Nanobody mutations at a loop-rich site on a Ciona LCCL domain

A phenylalanine on a target loop, approached by both CDR1 and CDR2 of the nanobody, was the landmark of this site. The target was an LCCL domain-containing protein from Ciona intestinalis, possibly just one domain of it, and the binder was a 121-residue VHH. All structures and outcomes here came from computer prediction, and none was checked by experiment.

Target sequence: MASILAIQKLVDQIKLQLQPVVRVDCVTQDKNIWAGKYLALCPANCNNLTIASLKLWGFLVYTGDSRICQAAIHSGNLNATGGLVKIEKTTGVQKYFGITRNGLTSRSSTFYPSSFQVKPAV

Starting nanobody: QVQLVESGGGLVQAGGSLRLSCAASGFTFSLNPMHWYRQAPGKEREWVAAINSSGSKTHYADSVKGRFTISRDNAKNTVYLQMNSLKPEDTAVYYCNVFLLLTRYYYANYWGQGTQVTVSA

Computed backbone of the complex, before any changes:
């Protein structure tokens, strides 16, 4: 029989693999997604400047009102073809540092109460 | 080195009040925003409130807005949570939190050990 600890470990691994998948568009902001950790399915061309009234602040840690799919490309976790990325909410910081990466320029910001990070989907 | 120590929790009847404190050390408190989180049994940890480095801007979760007030005293390196009109749903372990940039490209979260708040019907 598997131990209680082994069963707990399997349950935790299943919960991690069953993270919600959220279909988003190029302008969807993290603050509008309820889940603390989720897979975002981004469409193609979220780096297209014709849709870029950029709402993108930070690097490595983005403000919660930043656009998910723009952050995914900026961070290097997606290219222009779109796809899945992992989004993990975290706490806000006093200062976010803007930088140009992968064709997108993020802005610096002062305090925002929430943040997110972008990780590979797998 | 970074230490966050919560205090002020306890047992209180619904409608009552408590004031939580978090004493901070090991980082420049006055340059960093502070947060309160809570975790009820069987639930994920949830954000409650945030205050910027100067104390001039505050933010609250919808479930506590109007009842809780976050404040800070930068001379004492202490952040506070005044909790009024407490409900049984506010029963949780309350955690103080800071998310620090430690190097140019590395951030780390720090948490206190938590203080238990129990609100009886």
């Amino acid at each position: 029989m598997a131990s209680i600890l082994a069963i707990q470990k399997l349950v935790d691994q299943i919960k991690l693999q069953l993270q919600p998948v959220v279909r988003v568009d190029c302008v969807t902001q993290d603050k509008n997604i309820w889940a603390g950790k989720y897979l975002a399915l981004c469409p193609a061309n979220c780096n297209n400047l014709t849709i870029a009234s950029l709402k993108l602040w930070g690097f490595l840690v983005y403000t919660g009102d930043s656009r998910i799919c723009q952050a995914a490309i900026h961070s290097g976790n997606l290219n222009a073809t779109g796809g899945l990325v992992k989004i993990e909410k975290t706490t806000g910081v006093q200062k976010y540092f803007g930088i140009t990466r992968n064709g997108l320029t993020s802005r610096s910001s002062t305090f925002y109460p929430s943040s997110f990070q972008v990780k590979p989907a797998v | 080195q970074v230490q966050l120590v919560e205090s002020g929790g306890g047992l209180v009847q619904a409608g009552g009040s408590l004031r939580l404190s978090c004493a901070a050390s090991g980082f420049t408190f006055s340059l960093n925003p502070m947060h309160w989180y809570r975790q009820a049994p069987g639930k994920e940890r949830e954000w409650v409130a945030a205050i910027n480095s100067s104390g001039s801007k505050t933010h609250y979760a919808d479930s506590v807005k109007g009842r809780f007030t976050i404040s800070r005293d930068n001379a004492k390196n202490t952040v506070y949570l005044q909790m009024n009109s407490l409900k049984p749903e506010d029963t949780a372990v309350y955690y103080c939190n800071v998310f620090l940039l430690l190097t140019r490209y590395y951030y780390a979260n720090y948490w206190g050990q938590g203080t238990q708040v129990t609100v009886s019907a």

Numbering runs sequentially along each chain, with no antibody scheme. That phenylalanine was target F111, next to P113. The site also included the stretch from T90 to Q94 and a hydrophobic group of F59, L60, V61 and F97. Each variant was compared with the parent sequence, meaning the best design up to that point.

The first mutation was L101->W in CDR3, where the leucine only grazed target F97. Predicted binding weakened relative to the parent sequence. The model could not place the complex with confidence, so the cause is uncertain, though an indole may be too bulky for this spot.

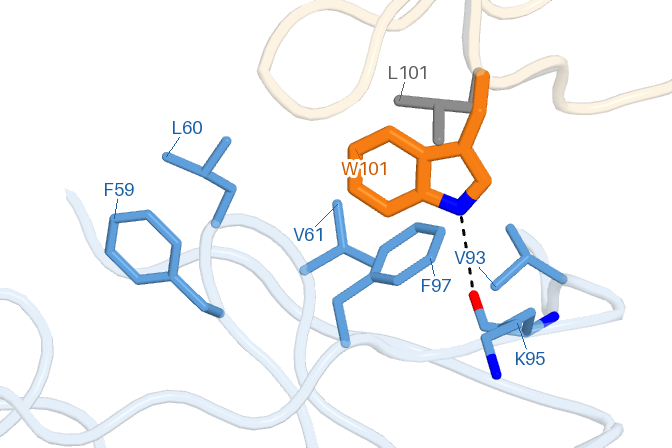
L101->W near target F59, L60, V61 and F97, with the old side chain in gray, the new one in orange and target residues in blue. These views use one predicted model apiece and draw its polar contacts as dashes; a bond that most other predictions lack is treated as absent in the text.

Next came H35->R + N109->M. H35 in CDR1 had packed against target T91, G92 and P113 and hydrogen-bonded to the G92 backbone, while N109 in CDR3 had hydrogen-bonded to T90. The pair rendered the binder far less potent in the prediction, and no reliable pose emerged. A long, charged arginine could plausibly spoil the histidine's close fit to the backbone, but the two effects could not be separated.

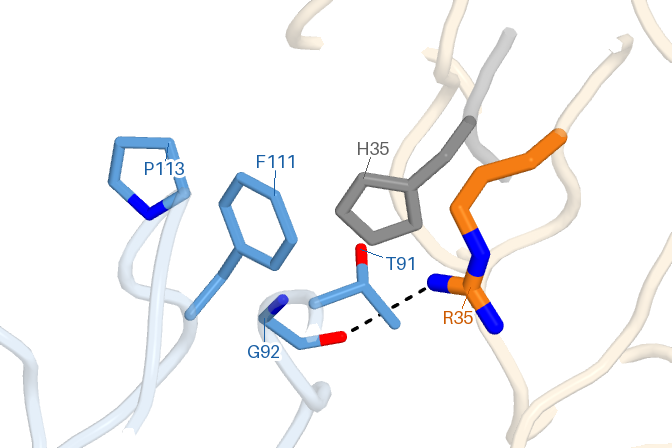
H35->R with target T91, G92, F111 and P113.

N52->Q + Y107->Q changed a CDR2 asparagine resting on target F111 and a CDR3 tyrosine lying on V61 and V93. The consequence was greatly weakened computed binding, without a dependable model of the complex. Either the extra length at 52 or the loss of an aromatic ring against two valines could have been responsible.

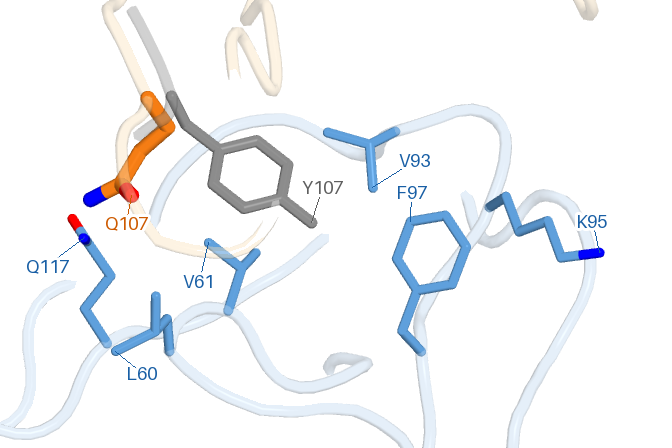
Y107->Q with target L60, V61, V93 and F97.

H35->W + N52->K replaced the histidine bonded to target G92 and the asparagine against F111. Modelled binding fell far below that of the parent sequence, and the docking became uncertain. Both replacements were larger, so crowding was a reasonable guess, although neither could be blamed individually.

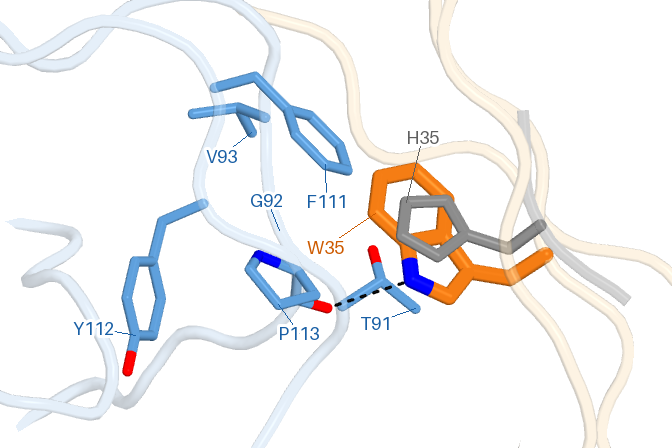
H35->W with target T91, G92, V93, F111 and P113.

N109->L, on its own, removed the amide that hydrogen-bonded to target T90. It left the binder about as potent as before in the prediction. The leucine only brushed T90 and T91, and framework Y37 stopped packing on T91. The T90 hydrogen bond was apparently worth little, perhaps because water could serve equally well as a partner. The parent sequence stayed as it was.

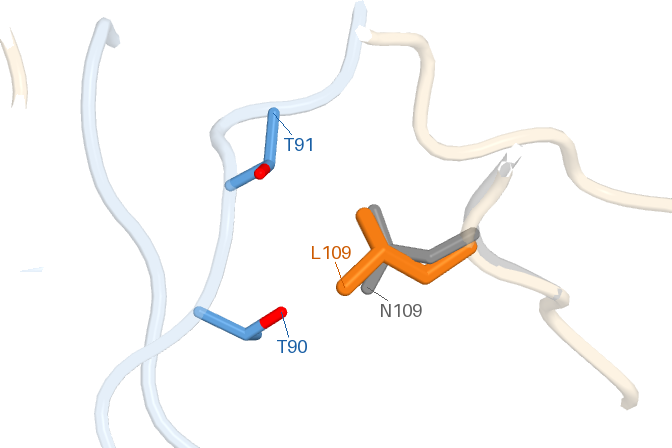
N109->L with target T90 and T91.

F99->L + N109->L combined that mutation with one at CDR3 F99, whose ring had touched target V61, T90, T91 and V93. The result was strengthened predicted binding, and this variant became the parent sequence. L99 kept V61, T91 and V93 but let go of T90, and L109 again made only light contact. Binder Y107 picked up target L60, while Y37 lost its packing on T91. Since N109->L alone had been neutral, the gain probably came from L99, at least in this combination. The smaller side chain may have let CDR3 settle more comfortably.

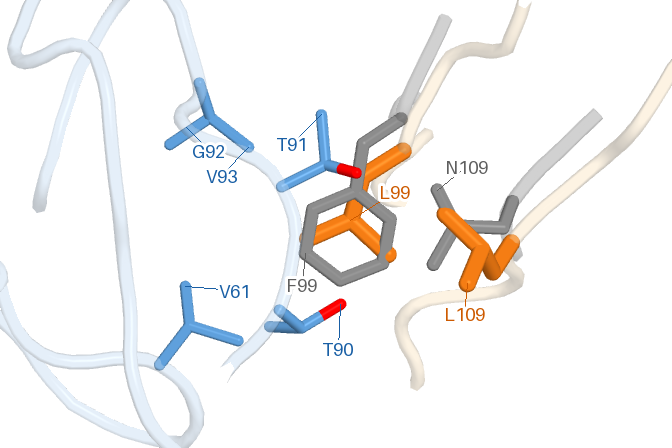
F99->L + N109->L with target V61, T90, T91 and V93.

N97->G removed a side chain at the base of CDR3 that both packed on target T91 and hydrogen-bonded to it. Computed binding dropped sharply relative to the parent sequence, leaving no trustworthy pose. Glycine could supply neither interaction, and its flexibility may also have loosened the foot of the loop.

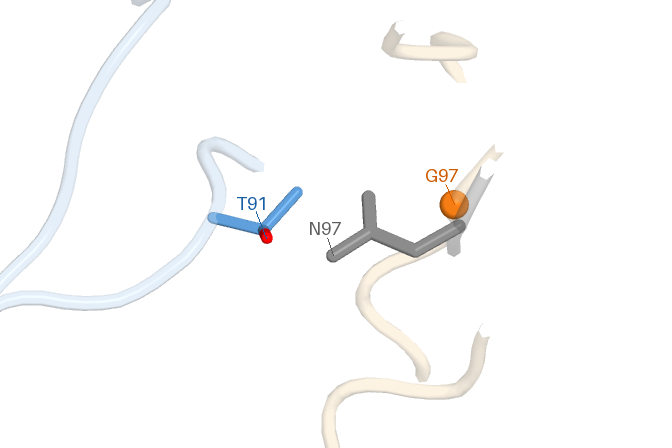
N97->G, laid onto the earlier design's pose, with target T91.

L101->F revisited the leucine that had skimmed target F97. It made the binder less potent in the model, even though F101 now packed on F97 and binder R104 did too. The added contacts did not explain the decline. Taken with the tryptophan result, it suggested that a large ring here cost more than it returned.

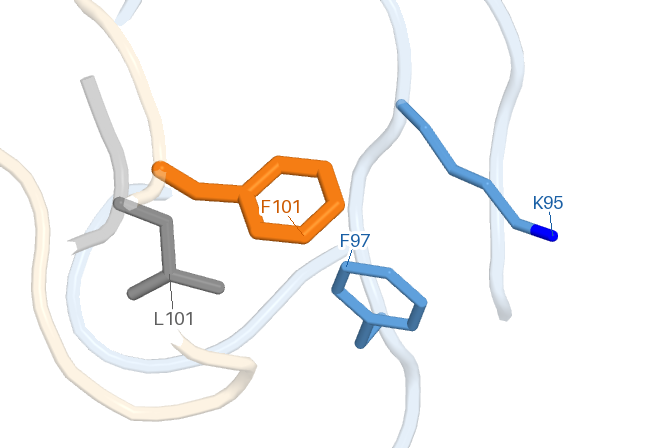
L101->F with target K95 and F97.

P33->L altered the CDR1 proline that sat against target V93, Q94 and F111. The consequence was weaker predicted binding. Leucine kept all three neighbours and added G92, and binder L101 moved onto F97. The space was probably already well filled, so the extra bulk may have strained the fit.

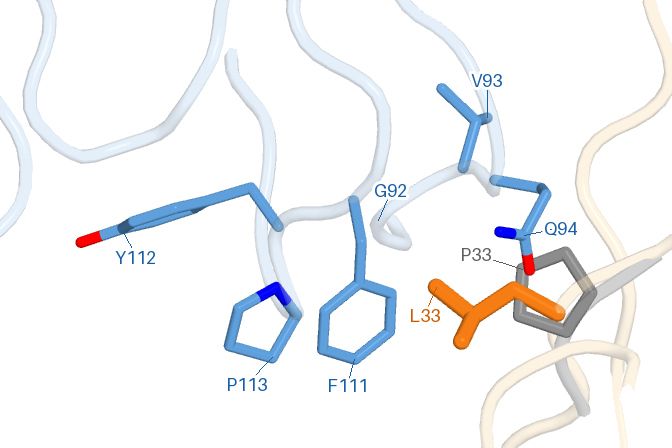
P33->L with target G92, V93, Q94 and F111.

P33->K + L99->I changed that same proline along with the leucine packed on target V61, T91 and V93. Modelled binding was far poorer than for the parent sequence, and no convincing arrangement was found. A long, charged residue in a tight spot and a branch close to the CDR3 backbone were both plausible causes.

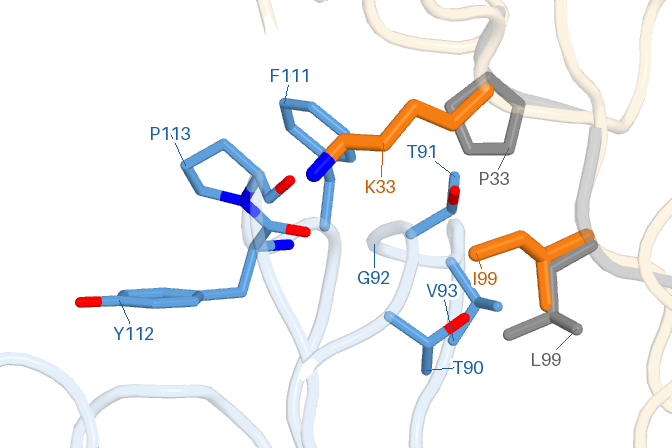
P33->K + L99->I, laid onto the earlier design's pose, with target T90, T91, V93 and F111.

L109->I swapped isomers at a position in only light contact with target T90 and T91. It lowered the binder's predicted potency. Isoleucine touched the threonines just as lightly, but other binder residues shifted: H35 gained a hydrogen bond to T91 while Y37 lost one, L101 packed on F97, and Y105 left F59. The effect seemed indirect, possibly from beta-branching altering how CDR3 sat.

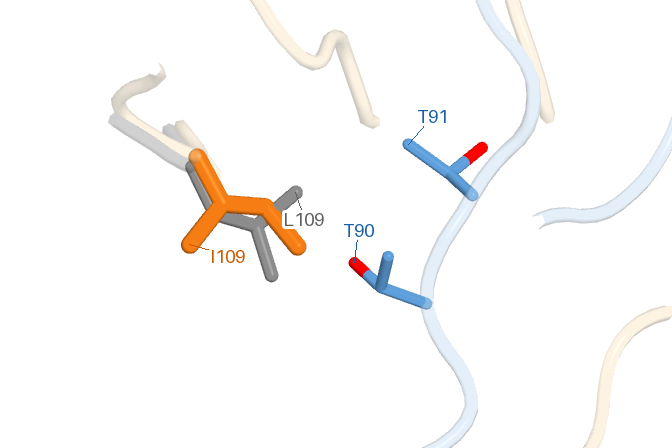
L109->I with target T90 and T91.

N52->M replaced only the asparagine against target F111. The outcome was a large loss of computed binding, with no well-defined pose. Methionine often suits an aromatic neighbour, so this suggested that position 52 needed a short or polar side chain more than added hydrophobic surface. That also fitted the earlier glutamine and lysine variants.

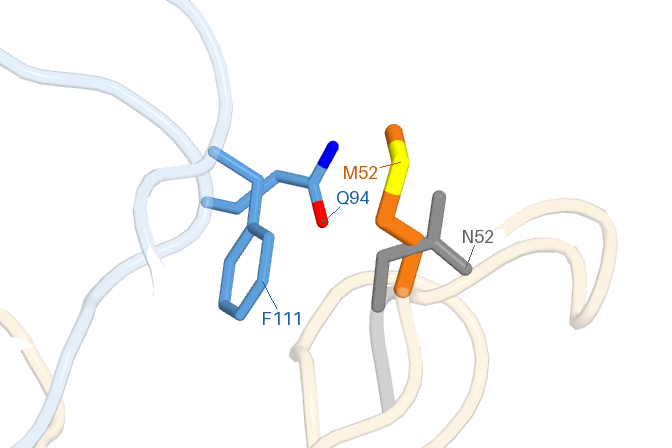
N52->M with target Q94 and F111.

Y107->F took the hydroxyl off the tyrosine lying across target L60, V61 and V93. Predicted binding weakened greatly relative to the parent sequence. Yet phenylalanine kept all three contacts. Around target T91, binder H35 gained a hydrogen bond, Y37 and L109 gained packing, and N97 lost its packing. These changes did not account for so large a drop. The hydroxyl evidently mattered to the model, although it had shown no hydrogen bond to the target.

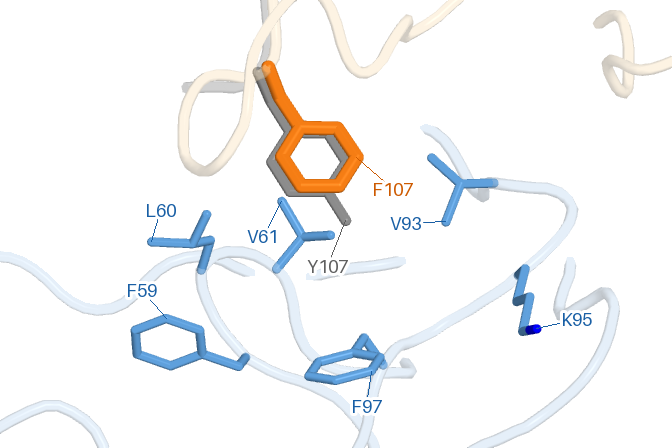
Y107->F with target L60, V61, V93 and F97.

L99->R put a charged residue where leucine had packed on target V61, T91 and V93. The binder came out neither more nor less potent in the prediction, and leucine was retained. Arginine gave up V61, packed on T90, T91 and V93, and hydrogen-bonded to T90. Binder Y37 bonded to the T91 backbone, and R104 and Y105 reached F97, while packing was lost between H35 and P113, S53 and Q94, and Y107 and L60. Gains and losses appeared to cancel, with arginine's aliphatic stem partly standing in for leucine.

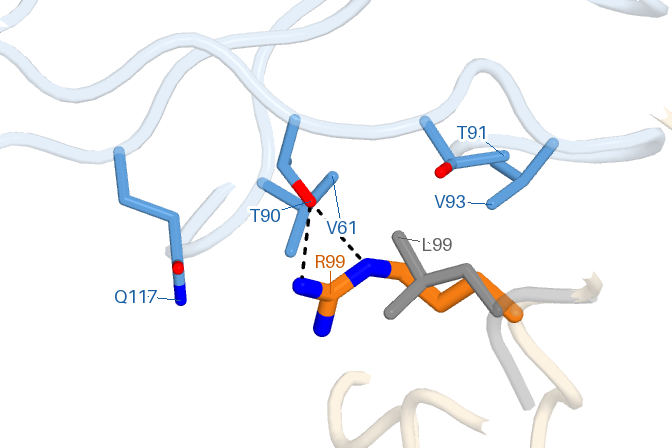
L99->R with target V61, T90, T91 and V93.

P33->L + Y106->K changed the proline against target V93, Q94 and F111 and a CDR3 tyrosine that just reached L60. The consequence was weakened modelled binding. L33 kept the proline's neighbours, and K106 found no stable contact. Binder H35 gained a hydrogen bond to T91, Y37 packed on T91, and L101 packed on F97. P33->L had been unfavorable by itself, so the lysine's share was unclear.

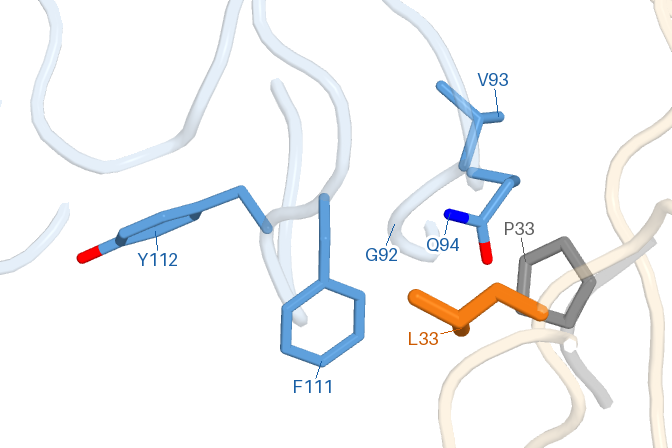
P33->L with target G92, V93, Q94 and F111.

L99->I + Y106->K altered the leucine on target V61, T91 and V93 together with the tyrosine at the edge of L60. Computed binding fell far short of the parent sequence, and the complex could not be modelled reliably. K106 had just appeared in a variant that held its pose, whereas both I99 variants lost theirs. That cast suspicion on beta-branching at 99, though isoleucine was never tried alone.

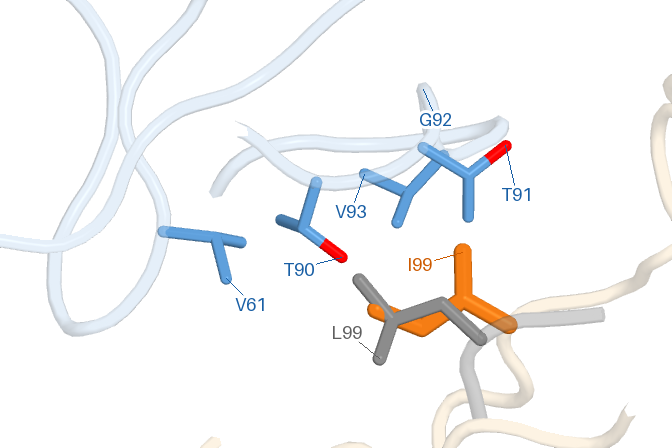
L99->I with target V61, T90, T91 and V93.

N52->D turned the amide beside target F111 into a carboxylate of nearly the same shape. It rendered the binder more potent in the prediction and was carried into the parent sequence. D52 still packed on F111, and the only other change was that binder N97 lost its packing on T91. No salt bridge appeared, so the contacts left the gain unexplained. Keeping the side chain short probably preserved the fit.

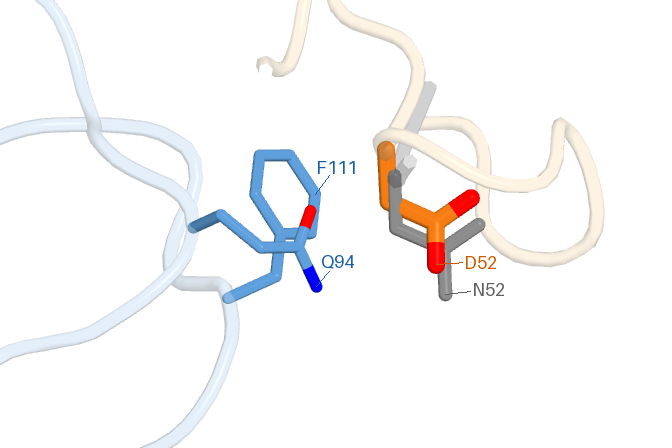
N52->D with target Q94 and F111.

P33->A trimmed the proline that contacted target V93, Q94 and F111. The consequence was stronger predicted binding, and the mutation was kept. Alanine maintained all three contacts, and binder N97 regained its packing on T91. Set against leucine and lysine, this pointed to a position that preferred little bulk, although freeing the backbone from the proline ring may also have helped.

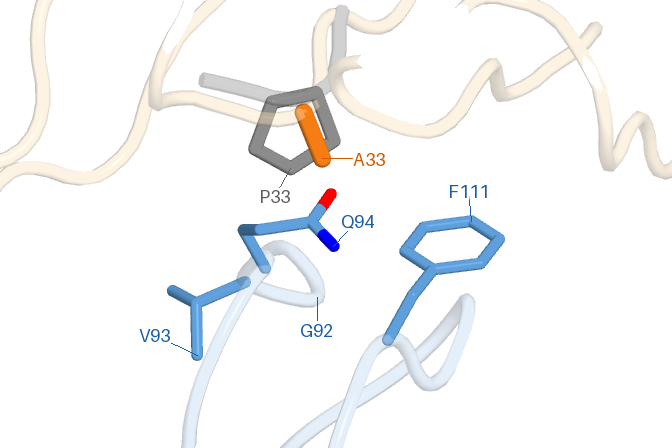
P33->A with target G92, V93, Q94 and F111.

That variant was the best overall, carrying P33->A + N52->D + F99->L + N109->L. Its interface was modelled with confidence, and its predicted binding was far better than that of the starting nanobody.

Final nanobody: QVQLVESGGGLVQAGGSLRLSCAASGFTFSLNAMHWYRQAPGKEREWVAAIDSSGSKTHYADSVKGRFTISRDNAKNTVYLQMNSLKPEDTAVYYCNVLLLLTRYYYALYWGQGTQVTVSA

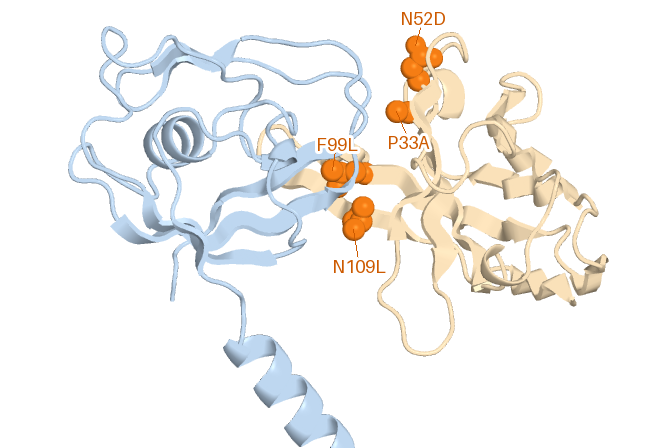
The whole final complex, with the target in pale blue, the binder in pale orange and side chains that differ from the start as orange spheres.

For this target, the predictions favored compact side chains around F111: alanine at binder position 33 and aspartate at 52, with A50, K57 and H59 completing the surroundings. Along the target's T91 to Q94 stretch, the favored design kept polar partners, with Y37 and N97 hydrogen-bonded to T91, H35 to the G92 backbone and S53 to Q94. Of those, only N97 was mutated alone, and H35 only in pairs. On the hydrophobic side, the predictions favored leucine at 99 against V61 and V93, with arginine tolerated, along with leucine at 101 beside F97 and tyrosine, hydroxyl included, at 107 over L60 and V61. Y105 covered F59 but was never varied, and position 109 accepted either asparagine or leucine.

The predictions argued against longer side chains at 33 and 52, large rings at 101, glycine at 97, phenylalanine at 107 and isoleucine at 109, and less certainly against isoleucine at 99 and bulky replacements at 35. Across this site they favored a close, uncrowded fit, and extra contacts alone were a poor guide to computed binding.